# Nanobody replacements against a heptose bisphosphate phosphatase

The starting design is a 126-residue nanobody that sits on its target through CDR2 and CDR3. The target is D,D-heptose 1,7-bisphosphate phosphatase from an unclassified member of candidate division Zixibacteria, possibly just one domain of it. All structures and outcomes here are computed, and none has been checked by experiment.

Target: MKAKAVFLDRDGTLIQERGHISVLGQVKFIKGAYTALRKLQNLGFKLIIVSNQSGVARGILTETEVQKVNRYILSELEKRAIKINRIYYCPHHPEYGNQRYLRNCTCRKPGSGMVKQAQKRLNLSAKNSYVIGDKMTDIELAKNIKGKGILVLTGYGKRELSRLNSRRGRPDFVARNLLQAVKWIASNAK

Starting nanobody: QVQLVESGGGPVEAGGSLRLSCAASGRTSSIGTMAWFRQAPGKEREFLSVLILHVGFISIADSVKGRFTMSRDPAKITVYLQMNGLKPEDTAVYYCAASRGQYGGWFNRPKDYDDWGQGTQVTVSS

The two are predicted to dock like this:
Amino acid sequence: MKAKAVFLDRDGTLIQERGHISVLGQVKFIKGAYTALRKLQNLGFKLIIVSNQSGVARGILTETEVQKVNRYILSELEKRAIKINRIYYCPHHPEYGNQRYLRNCTCRKPGSGMVKQAQKRLNLSAKNSYVIGDKMTDIELAKNIKGKGILVLTGYGKRELSRLNSRRGRPDFVARNLLQAVKWIASNAK
Amino acid sequence: QVQLVESGGGPVEAGGSLRLSCAASGRTSSIGTMAWFRQAPGKEREFLSVLILHVGFISIADSVKGRFTMSRDPAKITVYLQMNGLKPEDTAVYYCAASRGQYGGWFNRPKDYDDWGQGTQVTVSS
């Protein structure tokens, strides 16, 4: 029996977009994020964070710093009775990085590698799965896994929507923020 | 079905202004997106502006940015196109279009719109 999931972008969707976040003081949750995540949890969704962290490849961040920030986010959510089932990030870039990080990987969104890991680990179905993010790469990811993509207008969302073209696909829903995206998911889950 | 009625067109001198309106009626609760297009003689319909209603997102085509603005009546499904600094090349039939669904659809392609008004003529004299 396969579980349903929501794949969440981190920066600009769950927490405020701040460029390359390396210290805990830079983490601020988007307004309504806790309420939104609790709603998804109450609807029985597995919650998975998937992020591109190319700052690692660019030498601006270390994986240790990314992991420390991610652990802090999980801790803050746990204090509020919210469990994130898995966190994944991609440290690679096809054009920048040293031997370890310069590569054309399968995990960098819109590639589906992080989603496939979560699907195998948690026995998830692509059917009835959602991807929520502030960039069109998140929408393309949703299409690549045959799920539904929701573009939020926090973070880079407004700029991404202004640059929309037919080649990249289109969102299944455009939401003001994460909370509005989750309300839309709730109306479809019934 | 949704019915769309444009108004506010007509003759105007170069440098002048016009305000177009588009009133929606019928099954207006199904409207997710409203847009303005124009069509000059012998040319294809050109995207001008879009409003995605449930988020209030407005985008204006680069070709008219700074001269045209789009707005809506907060109480009803009526959208406006304020056109300033009009030029003879702005002469065209101006159309209002609507697309169904909450996801907004592709907003700069005529084929992605479900309902269209009859159009209103704008003629800019030199």

Numbering runs sequentially along each chain and follows no antibody scheme. In CDR2, H54 lies against target F173 and hydrogen bonds with V174, R176 and Q180, while V55 and F57 cover a largely hydrophobic patch around target L153. In CDR3, Q102 and Y103 meet target F173, W106 lies along the target's 164–170 stretch, and F107 touches its L161 and L164.

Each mutant is made from the best design so far, called the parent, and compared with it. All replacements are in the nanobody.

## S59L and W106E

S59 grazes target S162, and W106 rests on L164, N165, S166, G169 and R170. Following both replacements, the target is predicted to be bound about as well as by the parent, which stays. L59 packs against S162, and E106 hydrogen bonds with S166, perhaps offsetting the lost ring.

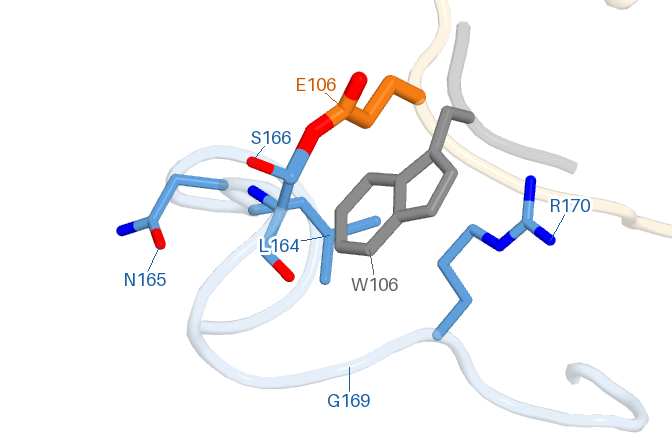
W106E beside target L164, S166 and R170, with the old side chain gray, the new one orange and target residues blue. Here and below, any dashes link polar atoms that lie close in one sampled model; a bond that most other predictions lack is treated as absent in the text.

## F57H and R109P

F57 covers target L153, K158 and L161, while R109 brushes S166. The pair is expected to weaken binding and is dropped. No reliable pose emerges. Histidine may be too polar for the patch, or proline may distort CDR3.

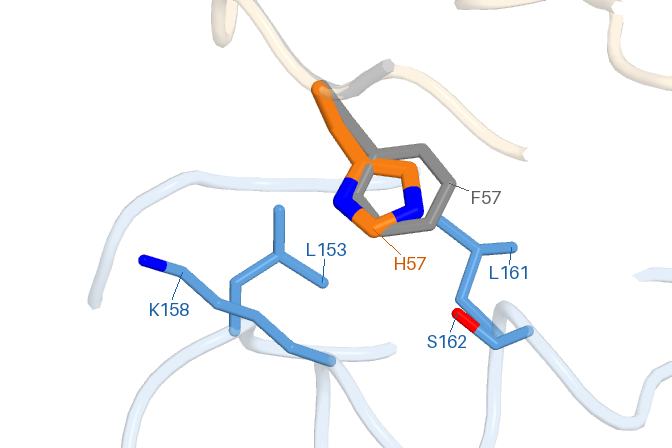
F57H with target L153, K158 and L161.

## F57L and F107Y

Both phenylalanines touch target L161, from CDR2 and CDR3 respectively. Predicted affinity turns out far lower, and the parent stays. The placement is uncertain, so contacts cannot explain the loss.

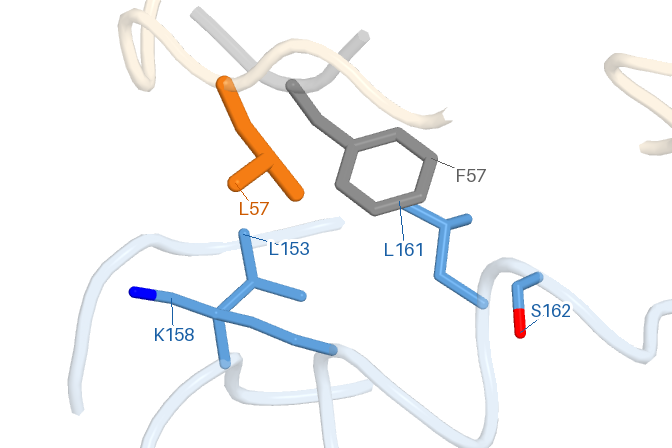
F57L with target L153, K158 and L161.

## Y103S and F107Y

Y103 lies on target D172 and F173, and F107 on L161 and L164. The modelled affinity conferred by this pair exceeds the parent's, and the mutant becomes the new parent. S103 hardly reaches the target, while Y107 keeps L161 and hydrogen bonds to the backbone of L161 and S162. The added hydroxyl plausibly anchors the ring, though neither replacement is isolated.

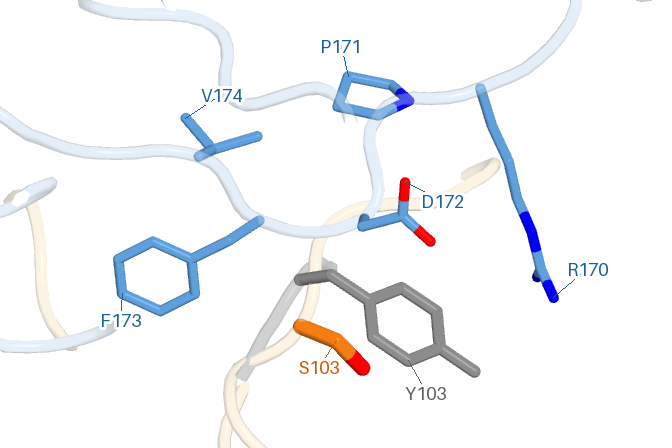
Y103S with target D172, F173 and V174.

## G56D and S103T

G56 has no lasting target contact, and S103 skims D172 and F173. In this mutant, predicted binding is roughly preserved, and the parent stays. Neither new residue engages the target steadily, which may explain the indifference.

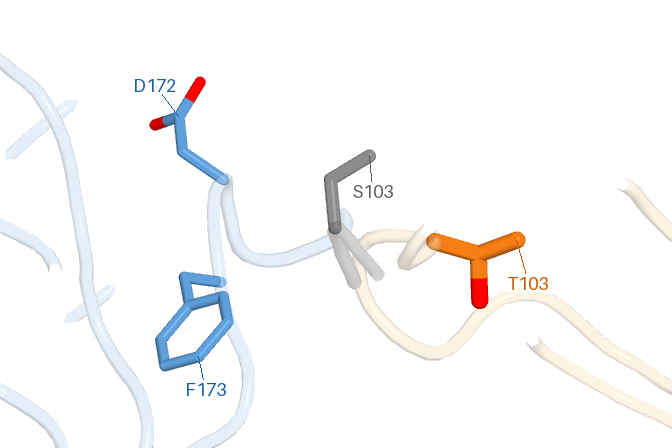
S103T with target D172 and F173.

## F57P and S59T

F57 now spans target L153, K158, L161 and S162, which S59 also grazes. Following these replacements, the target is predicted to be bound far worse, so both are dropped. The model finds no dependable pose. Proline removes the ring and a backbone NH, possibly deforming CDR2.

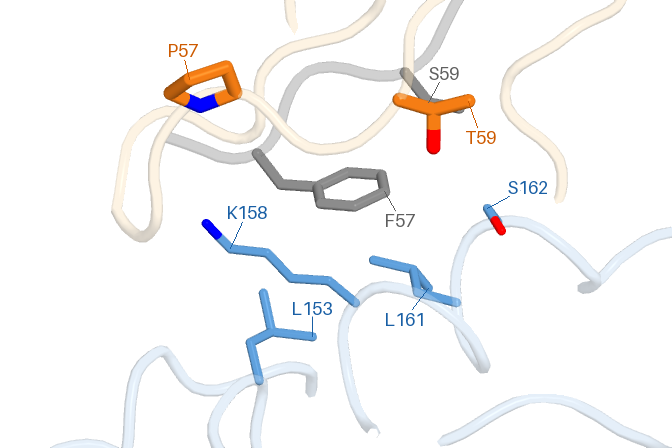
F57P and S59T with target L153, K158, L161 and S162.

## V55E and G104D

V55 nestles against target L153, V174, A175 and R176, and G104 lightly contacts P171 through V174. The pair is expected to weaken binding greatly and is discarded. No pose is trustworthy, but burying carboxylates against largely nonpolar surface is probably costly.

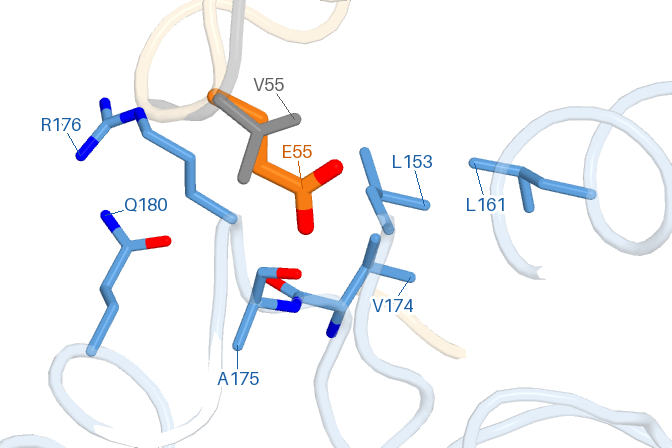
V55E laid onto the parent's pose, with target L153, V174, A175 and R176.

## F57L and Y107I

F57 and Y107 share target L161, with Y107 also bonding to the backbone there. Computed affinity turns out far lower, and the parent stays. The pose is unresolved. Isoleucine cannot make the tyrosine's hydrogen bonds, which may contribute.

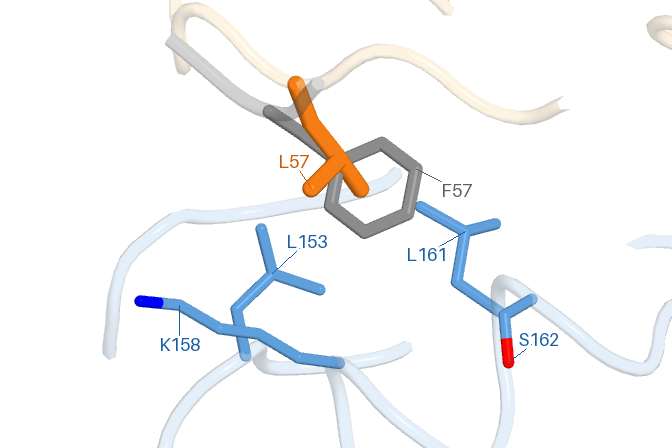
F57L with target L153, K158, L161 and S162.

## F57L and S59L

F57 stretches from target L153 to the helix bearing L161 and S162, which S59 only brushes. The predicted affinity conferred by the two leucines exceeds the parent's, and both are carried forward. L57 holds L153 and K158, while L59 takes over L161 and S162, although V55 loses target V174. The leucines seem to divide the ring's job, which could explain why F57L fares poorly in the mutants that retain S59.

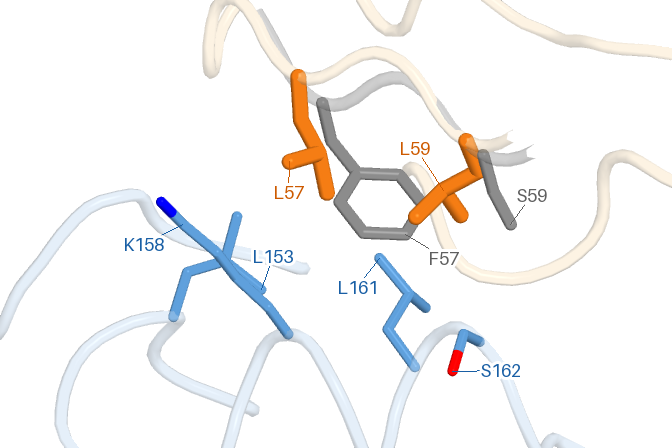
F57L and S59L with target L153, K158, L161 and S162.

## I52L and L59R

I52 just reaches target L161, and L59 rests on L161 and S162. In this mutant, modelled binding is sharply diminished, and the parent stays. No convincing pose forms. Arginine may suit the nonpolar contact poorly, especially near target K158.

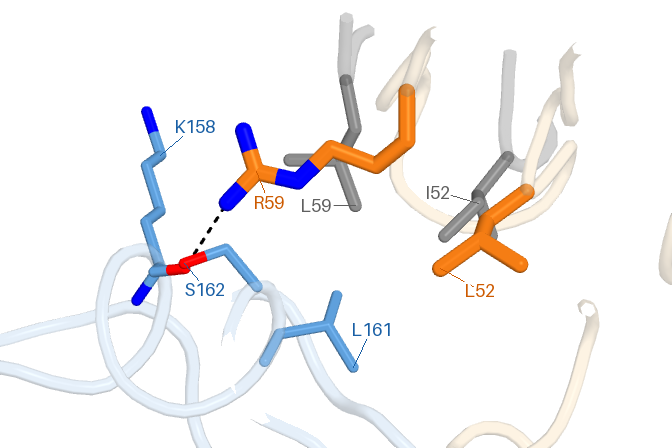
I52L and L59R with target K158, L161 and S162.

## I52A and S103Q

I52 borders target L161, and in the current parent S103 makes a backbone-to-backbone hydrogen bond with V174. Following these replacements, the target is predicted to be bound far worse, and neither is kept. The pose is uncertain. Alanine might leave CDR2 underpacked, or glutamine might crowd the target strand.

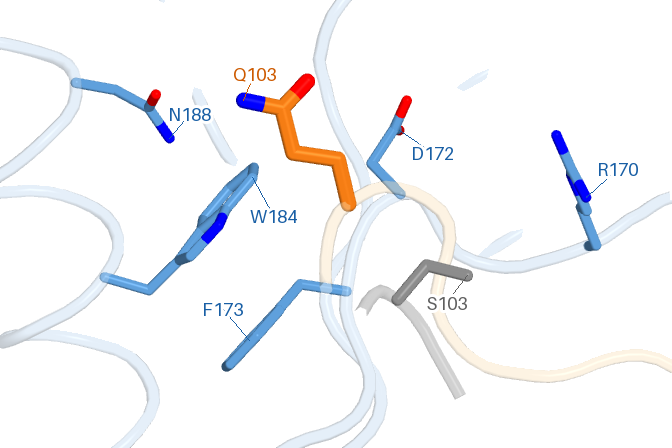
S103Q with target R170, D172 and F173.

## G104R and W106S

G104 skims target L161 and V174, while W106 lies on S166 and R170. The pair is expected to weaken binding and is dropped. S106 keeps R170 and nanobody Q102 gains contact with F173, but R104 lands near target R170, where like charges probably repel.

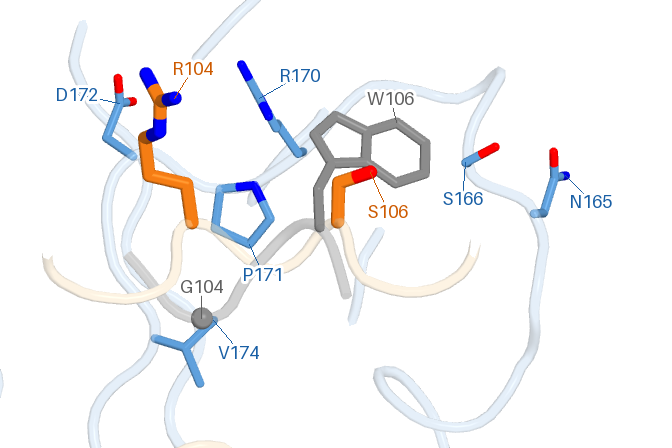
G104R and W106S with target S166, R170 and V174.

## G104R and Y107L

G104 lies near target V174, and Y107 packs against L161 and L164 while bonding to the L161 backbone. Predicted affinity turns out far lower, so the parent stays. R104 again approaches R170, L107 makes no lasting contact, and S103 loses its backbone bond. New contacts from nanobody Q102 to F173 and D112 to R170, the latter a salt bridge, apparently cannot compensate.

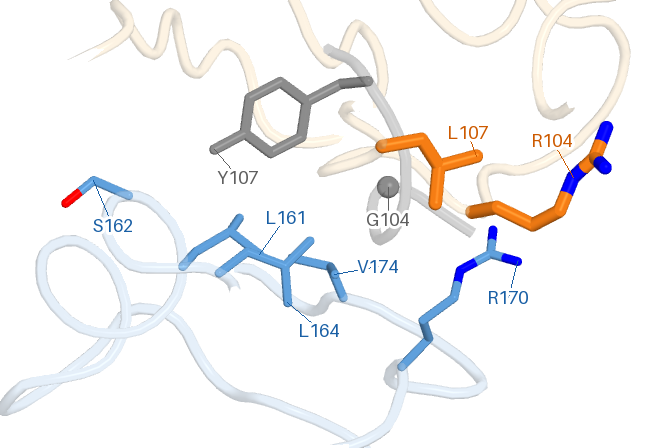
G104R and Y107L with target L161, L164, R170 and V174.

## L57M and W106Y

L57 touches target L153 and K158, and W106 touches S166 and R170. The computed affinity conferred by this pair trails the parent's by a wide margin, and it is discarded. M57 keeps the same partners and Y106 adds L164 and N165, yet S103 and Y107 both lose their bonds to the target backbone. Those bonds seem to matter more than extra packing.

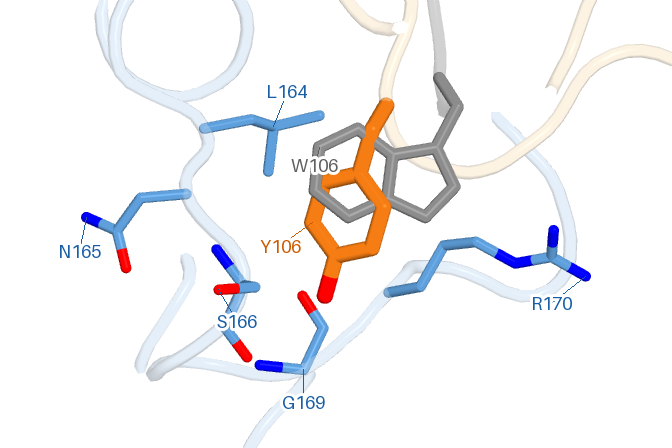
W106Y with target L164, N165, S166 and R170.

## L53W and S103Y

L53 has no steady target partner, and S103 pairs with the V174 backbone. In this mutant, predicted binding is greatly diminished, and the parent stays. W53 finds no partner either. Y103 only grazes D172 and F173, and the backbone bond disappears, though nanobody Q102 gains F173. The ring may hold CDR3 off the strand.

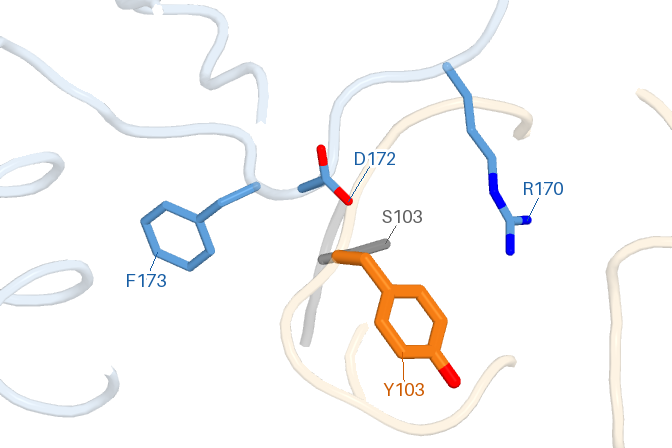
S103Y with target R170, D172 and F173.

## W106F and Y107D

W106 contacts target S166 and R170, and Y107 sits against L161 and L164. Following these replacements, the target is predicted to be bound far worse, and both are dropped. No reliable pose results. Aspartate is probably too short and too charged to stand in for tyrosine beside two leucines.

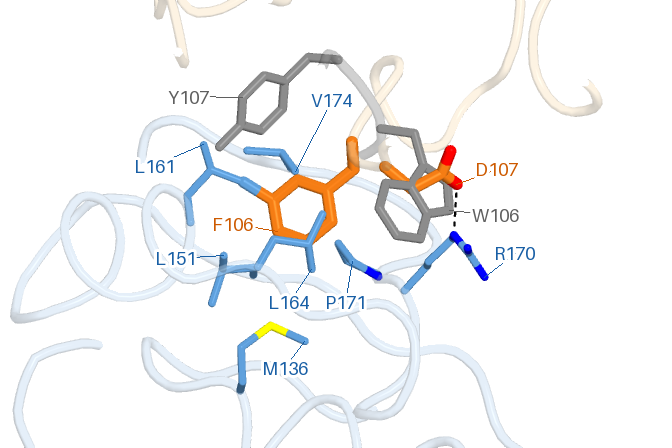
W106F and Y107D with target L161, L164 and R170.

## G105S and W106E

G105 lightly touches target L164, R170, P171 and V174, while W106 rests on S166 and R170. The pair is expected to improve binding, and this mutant becomes the parent. S105 packs against P171, hydrogen bonds to its backbone, and uses its own backbone to bond with R170. E106 only brushes R170, which nanobody R109 now packs against. The serine's bonds are a plausible source of the gain, but the acid may also help beside this basic loop.

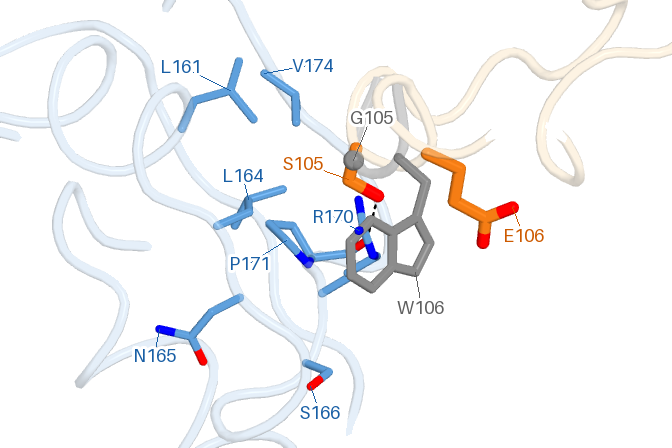
G105S and W106E with target L164, R170 and P171.

## S105E and Y107K

S105 bonds with target R170 and P171, and Y107 with the L161 backbone. Modelled affinity turns out far lower, and the parent stays. No pose is dependable. Two long, charged side chains probably cannot reproduce the close fit of the hydroxyl-bearing residues.

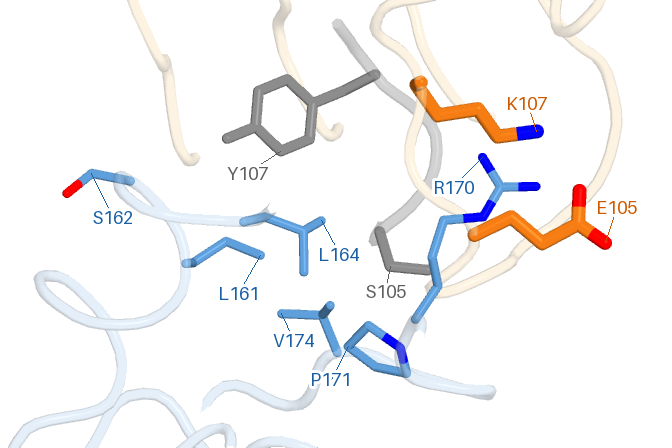
S105E and Y107K with target L161, L164, R170 and P171.

## The resulting design

The best design carries F57L, S59L, Y103S, G105S, W106E and F107Y. It is predicted to bind far better than the start, with a confidently modelled interface.

Final nanobody: QVQLVESGGGPVEAGGSLRLSCAASGRTSSIGTMAWFRQAPGKEREFLSVLILHVGLILIADSVKGRFTMSRDPAKITVYLQMNGLKPEDTAVYYCAASRGQSGSEYNRPKDYDDWGQGTQVTVSS

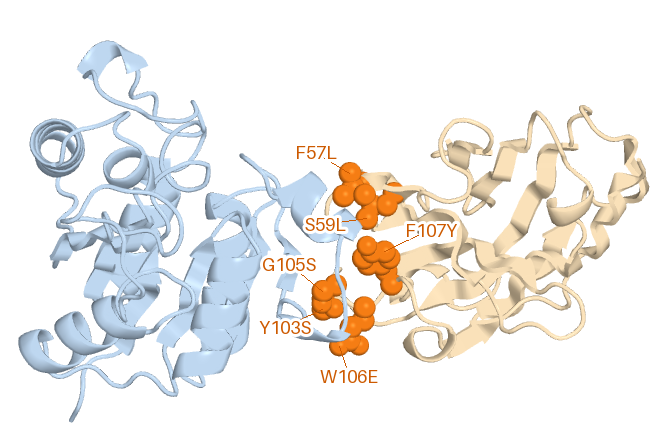
The final complex, with the target pale blue, the nanobody pale orange and side chains that differ from the start as orange spheres.

## What this target wants

In CDR2, the predictions favor nonpolar side chains over target L153 and the neighboring helix: valine at 55, and leucines at 57 and 59 together. H54, never replaced, supplies hydrogen bonds to target V174, R176 and Q180.

In CDR3, they favor hydrogen bonds to the target backbone. A small serine at 103 pairs with V174, serine at 105 engages P171 and R170, and tyrosine at 107 combines a bond to L161 with packing on L161 and L164. N108 adds a bond to target R170, and position 106 needs no large ring.

The predictions disfavor charge at 55, 59, 104, 105 or 107, bulk at 103, histidine or proline at 57, and loss of the tyrosine at 107. Because replacements come in pairs, these are tendencies rather than isolated effects.